Shaping a nanobody against a bacterial RelE/StbE toxin

The target is a bacterial mRNA interferase of the RelE/StbE family, the toxin of a type II toxin-antitoxin system. The site considered here joins its N-terminal strand to neighbouring helices and mixes hydrophobic and charged side chains.

Target sequence: MREVIITSSFKKDYKRLKRSARYNMDELQKVVEQLSISILPLAQKYRDHSLTGNLNYCRECHIRPDWLFIYRLDENDLVLVRTGSHSDLSNLQNG

Starting nanobody, 113 residues: EVQLVESGGGVVQPGGSLRLSCVASRILSPFSYMAWYRQTPGNQRDWLATITFRGITAYADSVKGRFTVSRDNAKNTVYLQMNSLRPEDTALYYCRDSLLDYWGQGTLVTVSS

Folding the sequences together gives this model.
């Protein structure tokens, strides 16, 4: 099992999405739970993959086609990095 | 601040059953899981069972089929149902939240005739 670490950026993203009421936050919570107890690989529908550049060591999956979840995964920790639409997260590559 | 309080320990005969409770002082994060551990004197804490906010469970091989973890989110409580207890289950039992770096005080279980 992994310790769950919630970043300040993820908290802000989560609150933004929850306030919008366009997102079923249970869908994100389900993926976080799977990753925290080491159920891998994620189902293919999530299109889980590694990131590069500014987000080196991070992975990205798709909760929905335009709902991204960015996380870092190691042996002991699950770090919740960012979540949101492609538009919400477009600045991450510029660092 | 979240505080965890274990209860329900006691003395029981081999083959008996106990139900442990872990009460949290505040609503737990939907991103956290609760885990049960046990410890005998002079040994490290052994992981037993885990339950996520949505109710996904996992068990150590030593307790599969005998122990069941469950939760009641309305009461901020996690339970450990222990059946078919053996003398080697005698230990101090702890619950732990995945977001906290501390242990509860524990509840003692003694299995003896």
């Amino acid at each position: 099992m992994r310790e769950v670490i919630i970043t300040s950026s993820f908290k802000k993203d989560y609150k933004r999405l929850k306030r919008s009421a366009r997102y079923n936050m249970d869908e994100l919570q389900k993926v976080v739970e799977q990753l925290s107890i080491s159920i891998l690989p994620l189902a293919q529908k999530y299109r889980d993959h590694s990131l590069t550049g500014n987000l080196n060591y991070c992975r990205e999956c798709h909760i929905r086609p335009d709902w991204l979840f960015i996380y870092r995964l190691d042996e002991n920790d699950l770090v919740l990095v960012r979540t949101g639409s492609h538009s919400d997260l477009s600045n991450l590559q510029n660092g | 601040e979240v505080q965890l309080v274990e209860s329900g320990g006691g003395v029981v005969q081999p083959g008996g059953s106990l139900r442990l409770s872990c009460v949290a002082s505040r609503i737990l994060s939907p991103f956290s899981y609760m885990a049960w551990y046990r410890q005998t004197p002079g040994n490290q804490r052994d992981w037993l069972a885990t339950i996520t906010f949505r109710g996904i469970t996992a068990y150590a091989d030593s307790v599969k089929g005998r122990f069941t973890v469950s939760r009641d989110n309305a009461k901020n409580t996690v339970y450990l149902q222990m059946n078919s207890l053996r003398p080697e289950d005698t230990a101090l039992y702890y619950c732990r939240d995945s977001l906290l770096d501390y242990w509860g005080q524990g509840t003692l279980v003694t299995v003896s005739s």

Residues are numbered sequentially along each chain, not by an antibody scheme. All structures and binding effects are computed, and none is measured. Each step modifies the current lead, initially the starting nanobody, which cannot be placed on the target with confidence.

The first step, Y33->E + T50->R, is predicted to be unfavorable for binding. It puts an acid into CDR1 and a base into CDR2. Neither version has a reliable pose, so contacts cannot explain the result, and the starting nanobody remains the lead.

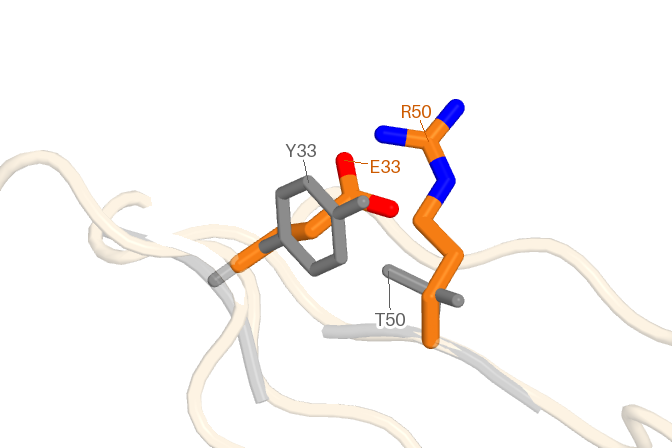
Y33->E + T50->R, with the old binder laid onto the new pose, old side chains gray and new ones orange; target residues, blue in close-ups, are too distant to be drawn here. Here and below, any dashes link polar atoms that lie close in one sampled model; the description keeps to bonds found in a majority of the models.

Y33->L + F53->R + I56->L registers as probably tighter than the current lead in the prediction, and all three changes are carried forward. A defined pose emerges. Binder L33 in CDR1 rests against target V4 and S36, while in CDR2, R53 forms a backbone hydrogen bond with target E33 and L56 lies against target E33 and I37. Leucine may fit between strand and helix more easily than tyrosine, although the changes cannot be credited separately.

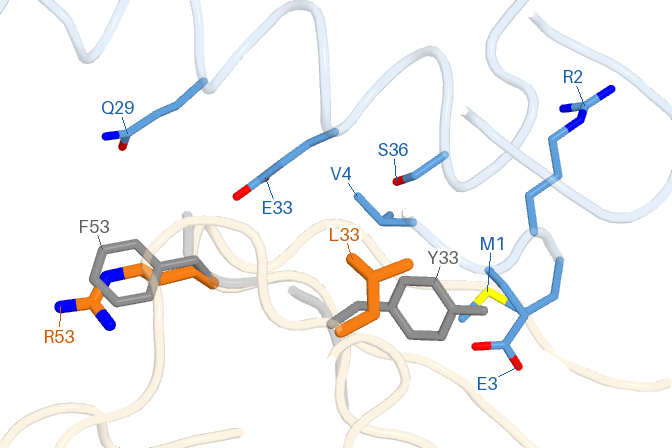
Y33->L + F53->R beside target V4, Q29, E33 and S36.

Grafting F31->V + L33->F onto the current lead greatly loosens its predicted grip. In the lead, binder F31 meets a largely hydrophobic patch of target I6, F10, Y14, Q29, V32 and L80. Valine is probably too short to span it, and phenylalanine may crowd the space that binder L33 occupies. The variant has no dependable pose.

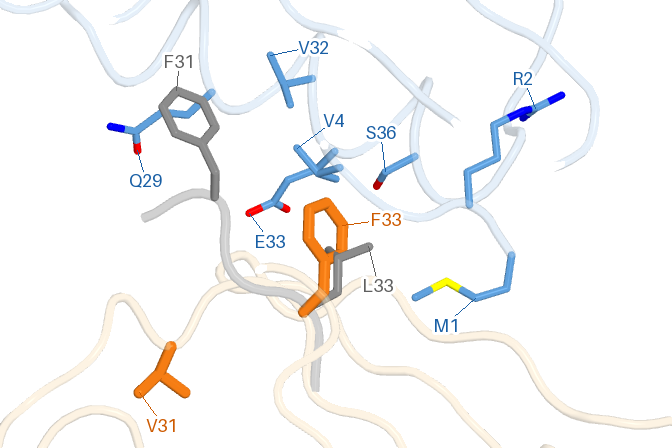
F31->V + L33->F laid onto the lead's pose, near target V4, Q29, V32 and S36.

Carrying L33->F + L99->Y, the nanobody is expected to bind more weakly than the current lead. Both leucines touch target V4, with L99 in CDR3 also reaching target I6, and their replacement leaves the placement uncertain. This suggests that the target strand accommodates aliphatic side chains better than rigid rings.

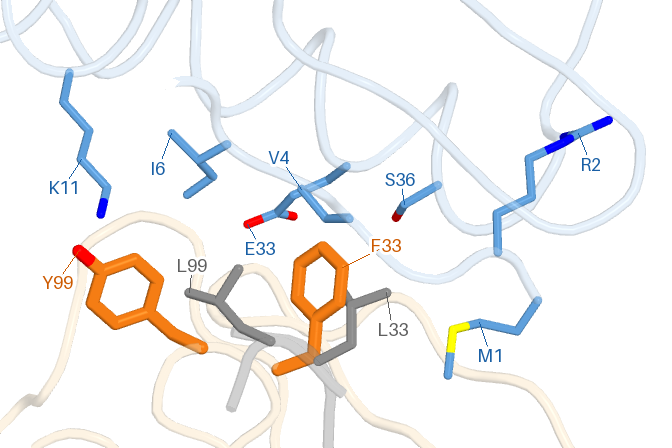
L33->F + L99->Y with target V4, I6, K11 and S36.

As far as predicted binding goes, L33->Y + L56->N is strongly detrimental. The original tyrosine returns to CDR1, and a small polar amide replaces the leucine that covers target I37. Crowding at the first site or lost hydrophobic contact at the second could explain why a clear pose disappears.

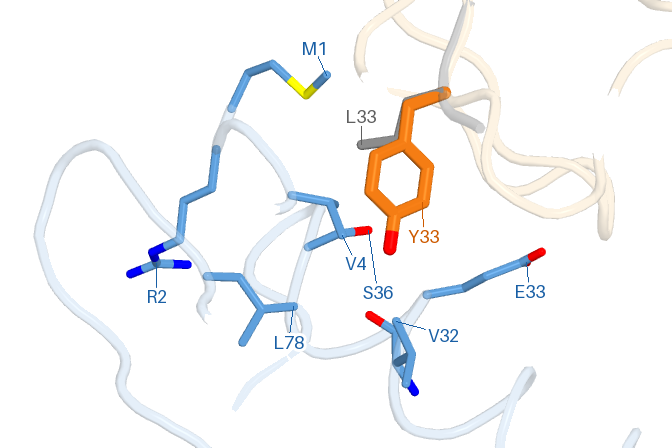
L33->Y superimposed on the lead's pose, among target M1, V4, V32 and S36.

The computed effect of F31->P + L56->I + T57->S is unfavorable, and the binding geometry becomes unclear. Proline cannot reach across the target's hydrophobic patch as binder F31 does, and it constrains the backbone. That is a plausible cause, but the two milder changes, both beside target I37, may contribute.

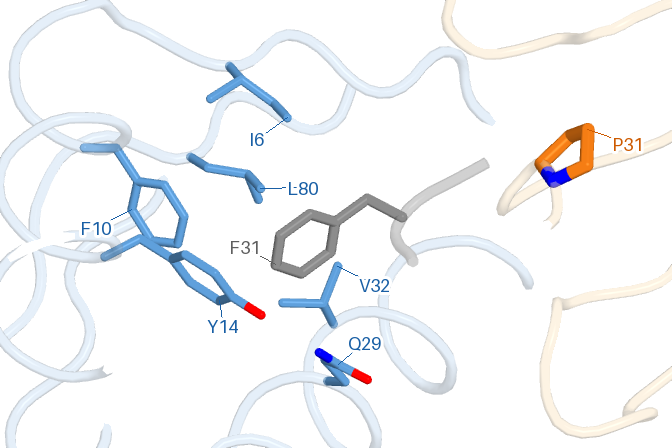
F31->P laid onto the lead's pose, facing target I6, F10, Y14, Q29, V32 and L80.

R53->K + T57->S is flagged by the prediction as probably looser than the current lead. Binder R53 has a backbone hydrogen bond with target E33, and binder T57 only grazes target I37. Charge and hydroxyl are both preserved, yet the variant cannot be reliably placed. The contacts do not explain this.

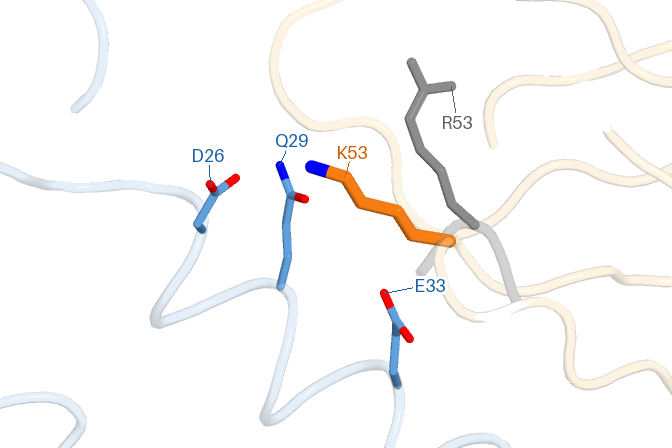
R53->K near target D26, Q29 and E33.

Grafting P30->V + D101->N onto the current lead improves its modelled grip, and the pair is kept. Binder V30 leans on target Q29 as the proline did, while binder N101 brushes target E3, where the aspartate had no lasting contact. Removing a negative charge near that glutamate may ease repulsion, and removing proline may let CDR1 settle differently. Either could account for the gain.

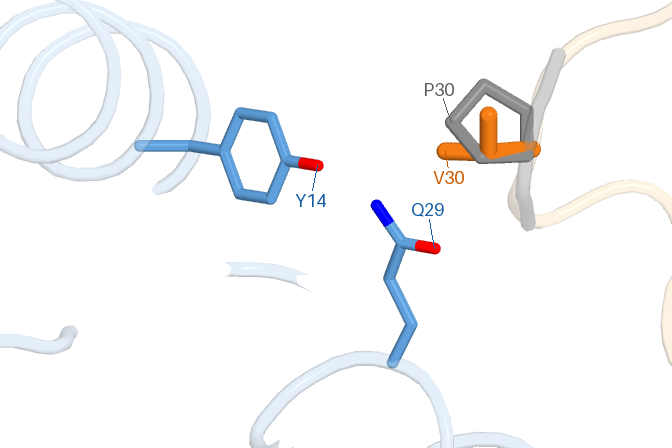
P30->V beside target Y14 and Q29.

With S29->N + S98->T, the nanobody is predicted to be a far weaker binder than the current lead. Binder S29 has no persistent partner, whereas binder S98 skims target M1, R2, E3 and V4. Threonine's extra methyl group may not fit so close to the strand, but the variant offers no trustworthy pose in which to check.

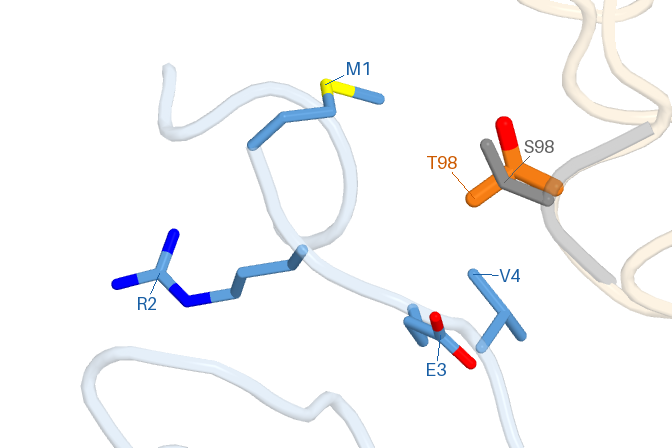
S98->T overlaid on the lead's pose, alongside target M1 to V4.

For modelled binding, T50->I + L56->Q + R96->G is highly detrimental. In the lead, binder T50 touches target M1, binder L56 covers target E33 and I37, and binder R96 forms a salt bridge with target E3. Glycine cannot make that bridge, glutamine is more polar than leucine, and isoleucine adds bulk. Any of these may underlie the loss of a defined pose.

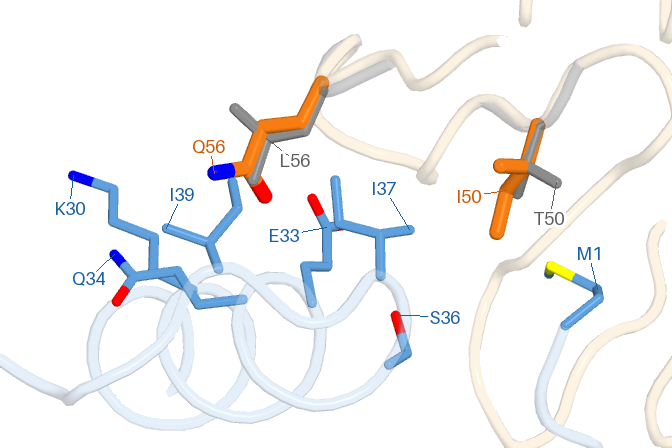
L56->Q + T50->I laid onto the lead's pose, with target M1, E33 and I37.

The prediction for L33->D + R54->S + L56->W is strongly unfavorable, with no secure placement. Aspartate brings a charge to where leucine meets target M1, V4 and S36, which is probably costly. Serine is also unable to reproduce binder R54's salt bridges to target D26 and E33, and tryptophan needs more room beside target I37.

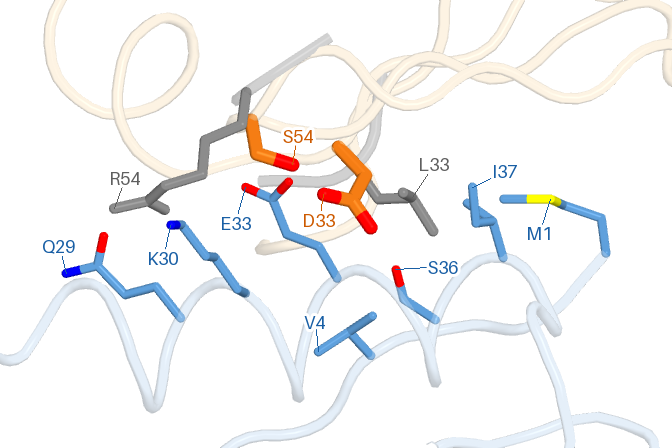
R54->S + L33->D superimposed on the lead's pose, near target M1, V4, Q29 and E33.

R53->K + R54->G comes out as probably indistinguishable from the current lead in predicted binding, and is not adopted. Binder K53 only lightly touches target Q29 and E33, and binder L33 loses target M1. Binder G54 keeps a backbone hydrogen bond with target E33 but gives up both salt bridges and a hydrogen bond to target Q29. The arginine's interactions thus seem to add little, perhaps because water competes for these polar groups.

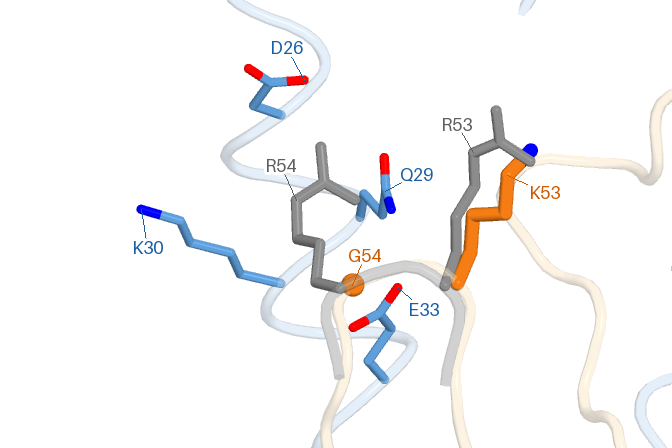
R54->G + R53->K with target D26, Q29, K30 and E33.

Adding S98->K + L99->Y to the current lead loosens its computed hold. Binder K98 hydrogen-bonds to the backbone of target R2, while binder Y99 retains target I6 but not V4. Further away, binder F31 loses target Q29, and binder L33 loses target M1 and V4. The larger CDR3 residues appear to disturb more packing than the new bond repays.

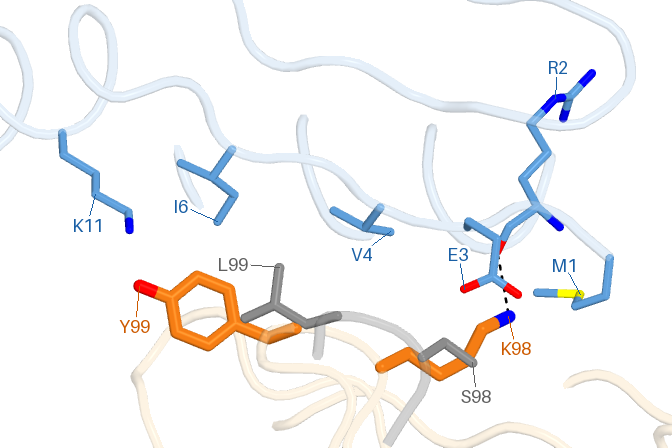
S98->K + L99->Y beside target R2, V4 and I6.

Carrying R54->N + L56->D + L99->V, the nanobody is expected to bind much more weakly than the current lead, and its pose is unresolved. CDR2 loses a positive charge and gains a negative one beside target E33, inviting repulsion. Valine may also fall short of leucine's reach toward target V4 and I6.

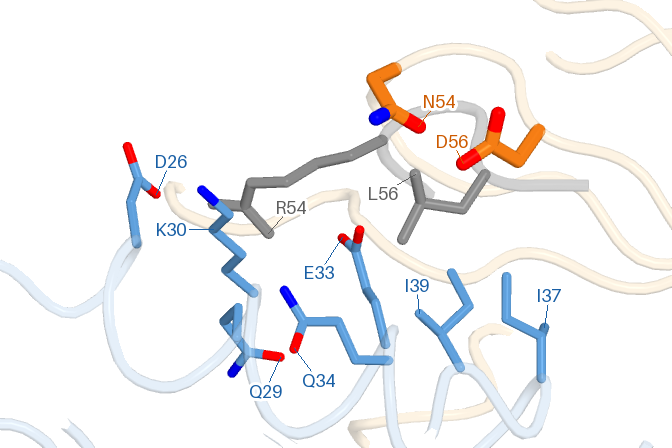
R54->N + L56->D near target D26, E33 and I37.

In terms of predicted affinity, T57->S + L99->W is severely detrimental. Binder S57 still grazes target I37, and binder W99 still lies on target V4 and I6, although binder L33 loses target M1. The bulky indole may shift the interface, but these contacts hardly explain so large a decline.

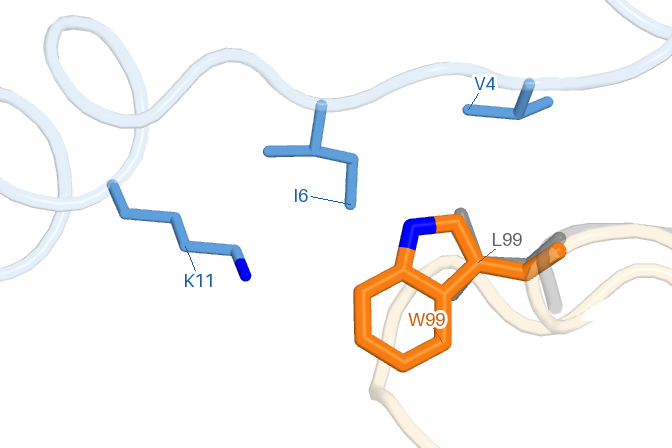
L99->W with target V4, I6 and K11.

T52->V + T57->F + S98->D is computed to be very unfavorable and yields no convincing pose. Binder T52 hydrogen-bonds to target E33 and touches target I37, and valine keeps its shape without the hydroxyl. Aspartate may meanwhile repel target E3, and phenylalanine adds bulk at a marginal contact with target I37.

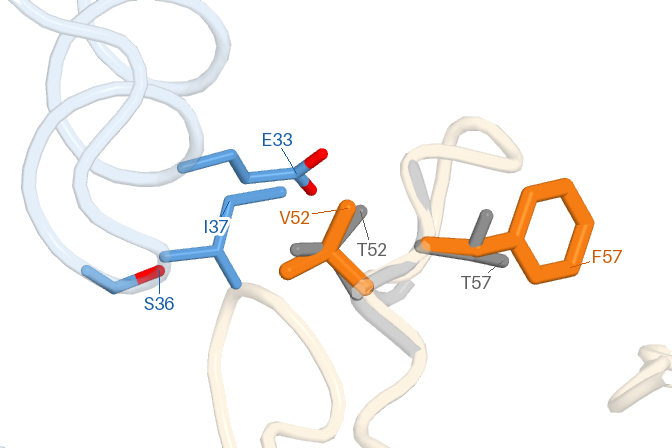
T52->V + T57->F overlaid on the lead's pose, beside target E33, S36 and I37.

Grafting L33->G + S98->G + L99->N onto the current lead sharply weakens its predicted grip. All three binder positions adjoin target V4. Stripping away two leucines and introducing flexible glycines probably leaves too little to hold the strand, consistent with the variant's uncertain placement.

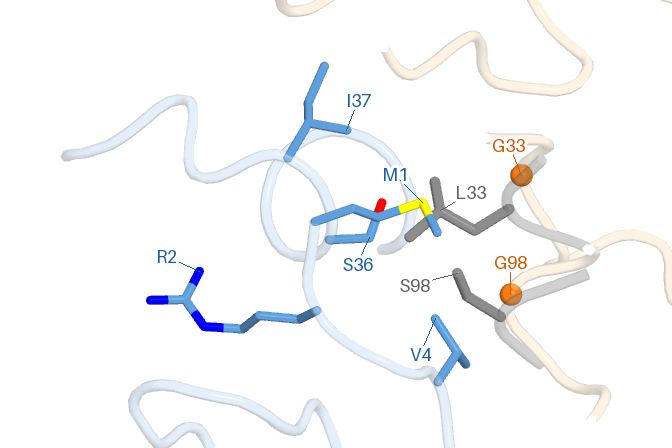
L33->G + S98->G with target M1, R2, V4 and S36.

Carrying M34->I + L100->Y, the nanobody is predicted to bind more strongly than the current lead, which it replaces. Neither original residue has a stable target contact. Binder I34 now just reaches target M1, and binder Y100 still has none. The main differences lie next door: binder A35 gains packing against target M1, and binder S98 settles against target V4 with a hydrogen bond between their backbones, while binder L56 loses target E33. The benefit therefore seems indirect, perhaps through repositioned loops.

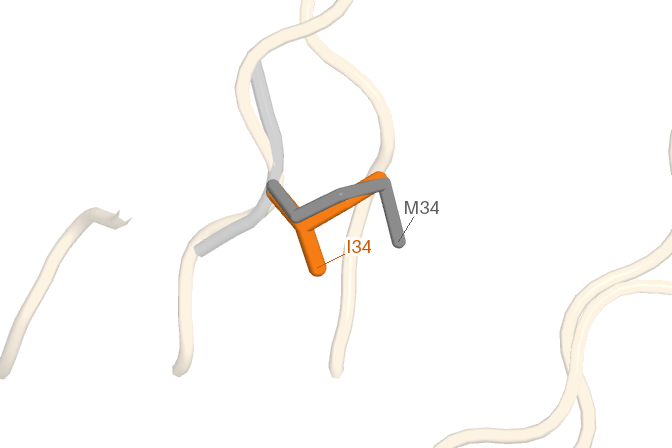
M34->I, with no target residue near enough to be drawn.

This last variant is the best overall, combining P30->V + Y33->L + M34->I + F53->R + I56->L + L100->Y + D101->N. Its predicted binding is far better than that of the starting nanobody, although the modelled interface is only moderately certain.

Final sequence: EVQLVESGGGVVQPGGSLRLSCVASRILSVFSLIAWYRQTPGNQRDWLATITRRGLTAYADSVKGRFTVSRDNAKNTVYLQMNSLRPEDTALYYCRDSLYNYWGQGTLVTVSS

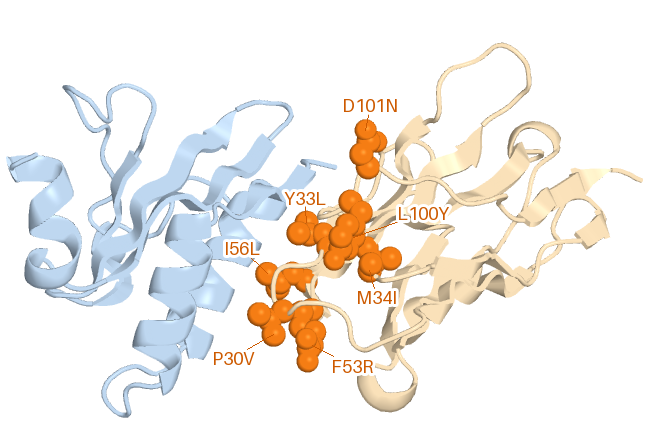
The final complex, with the target pale blue, the binder pale orange and side chains that differ from the start as orange spheres.

Against this target, the predictions favor a closely fitted hydrophobic centre: binder F31 on the patch around target F10 and Y14, and leucines at binder positions 33, 56 and 99, facing target M1 and S36, I37, and V4 and I6 respectively. Binder A35, Y37, W47 and T50 surround target M1. The favored polar contacts are binder T52 and the CDR2 backbone with target E33, binder R96 with target E3, and a small S98 pairing with the backbone of target V4. Binder V30 with a neutral N101, and I34 with Y100, are favored as pairs, whereas the side chain of binder R54 appears dispensable.

The predictions disfavor variants that remove the ring at binder position 31, put aromatic, polar or smaller residues in place of the three leucines, enlarge binder position 98, or bring acids near target E3 and E33. Because every step combines changes, these preferences remain inferences about the individual positions.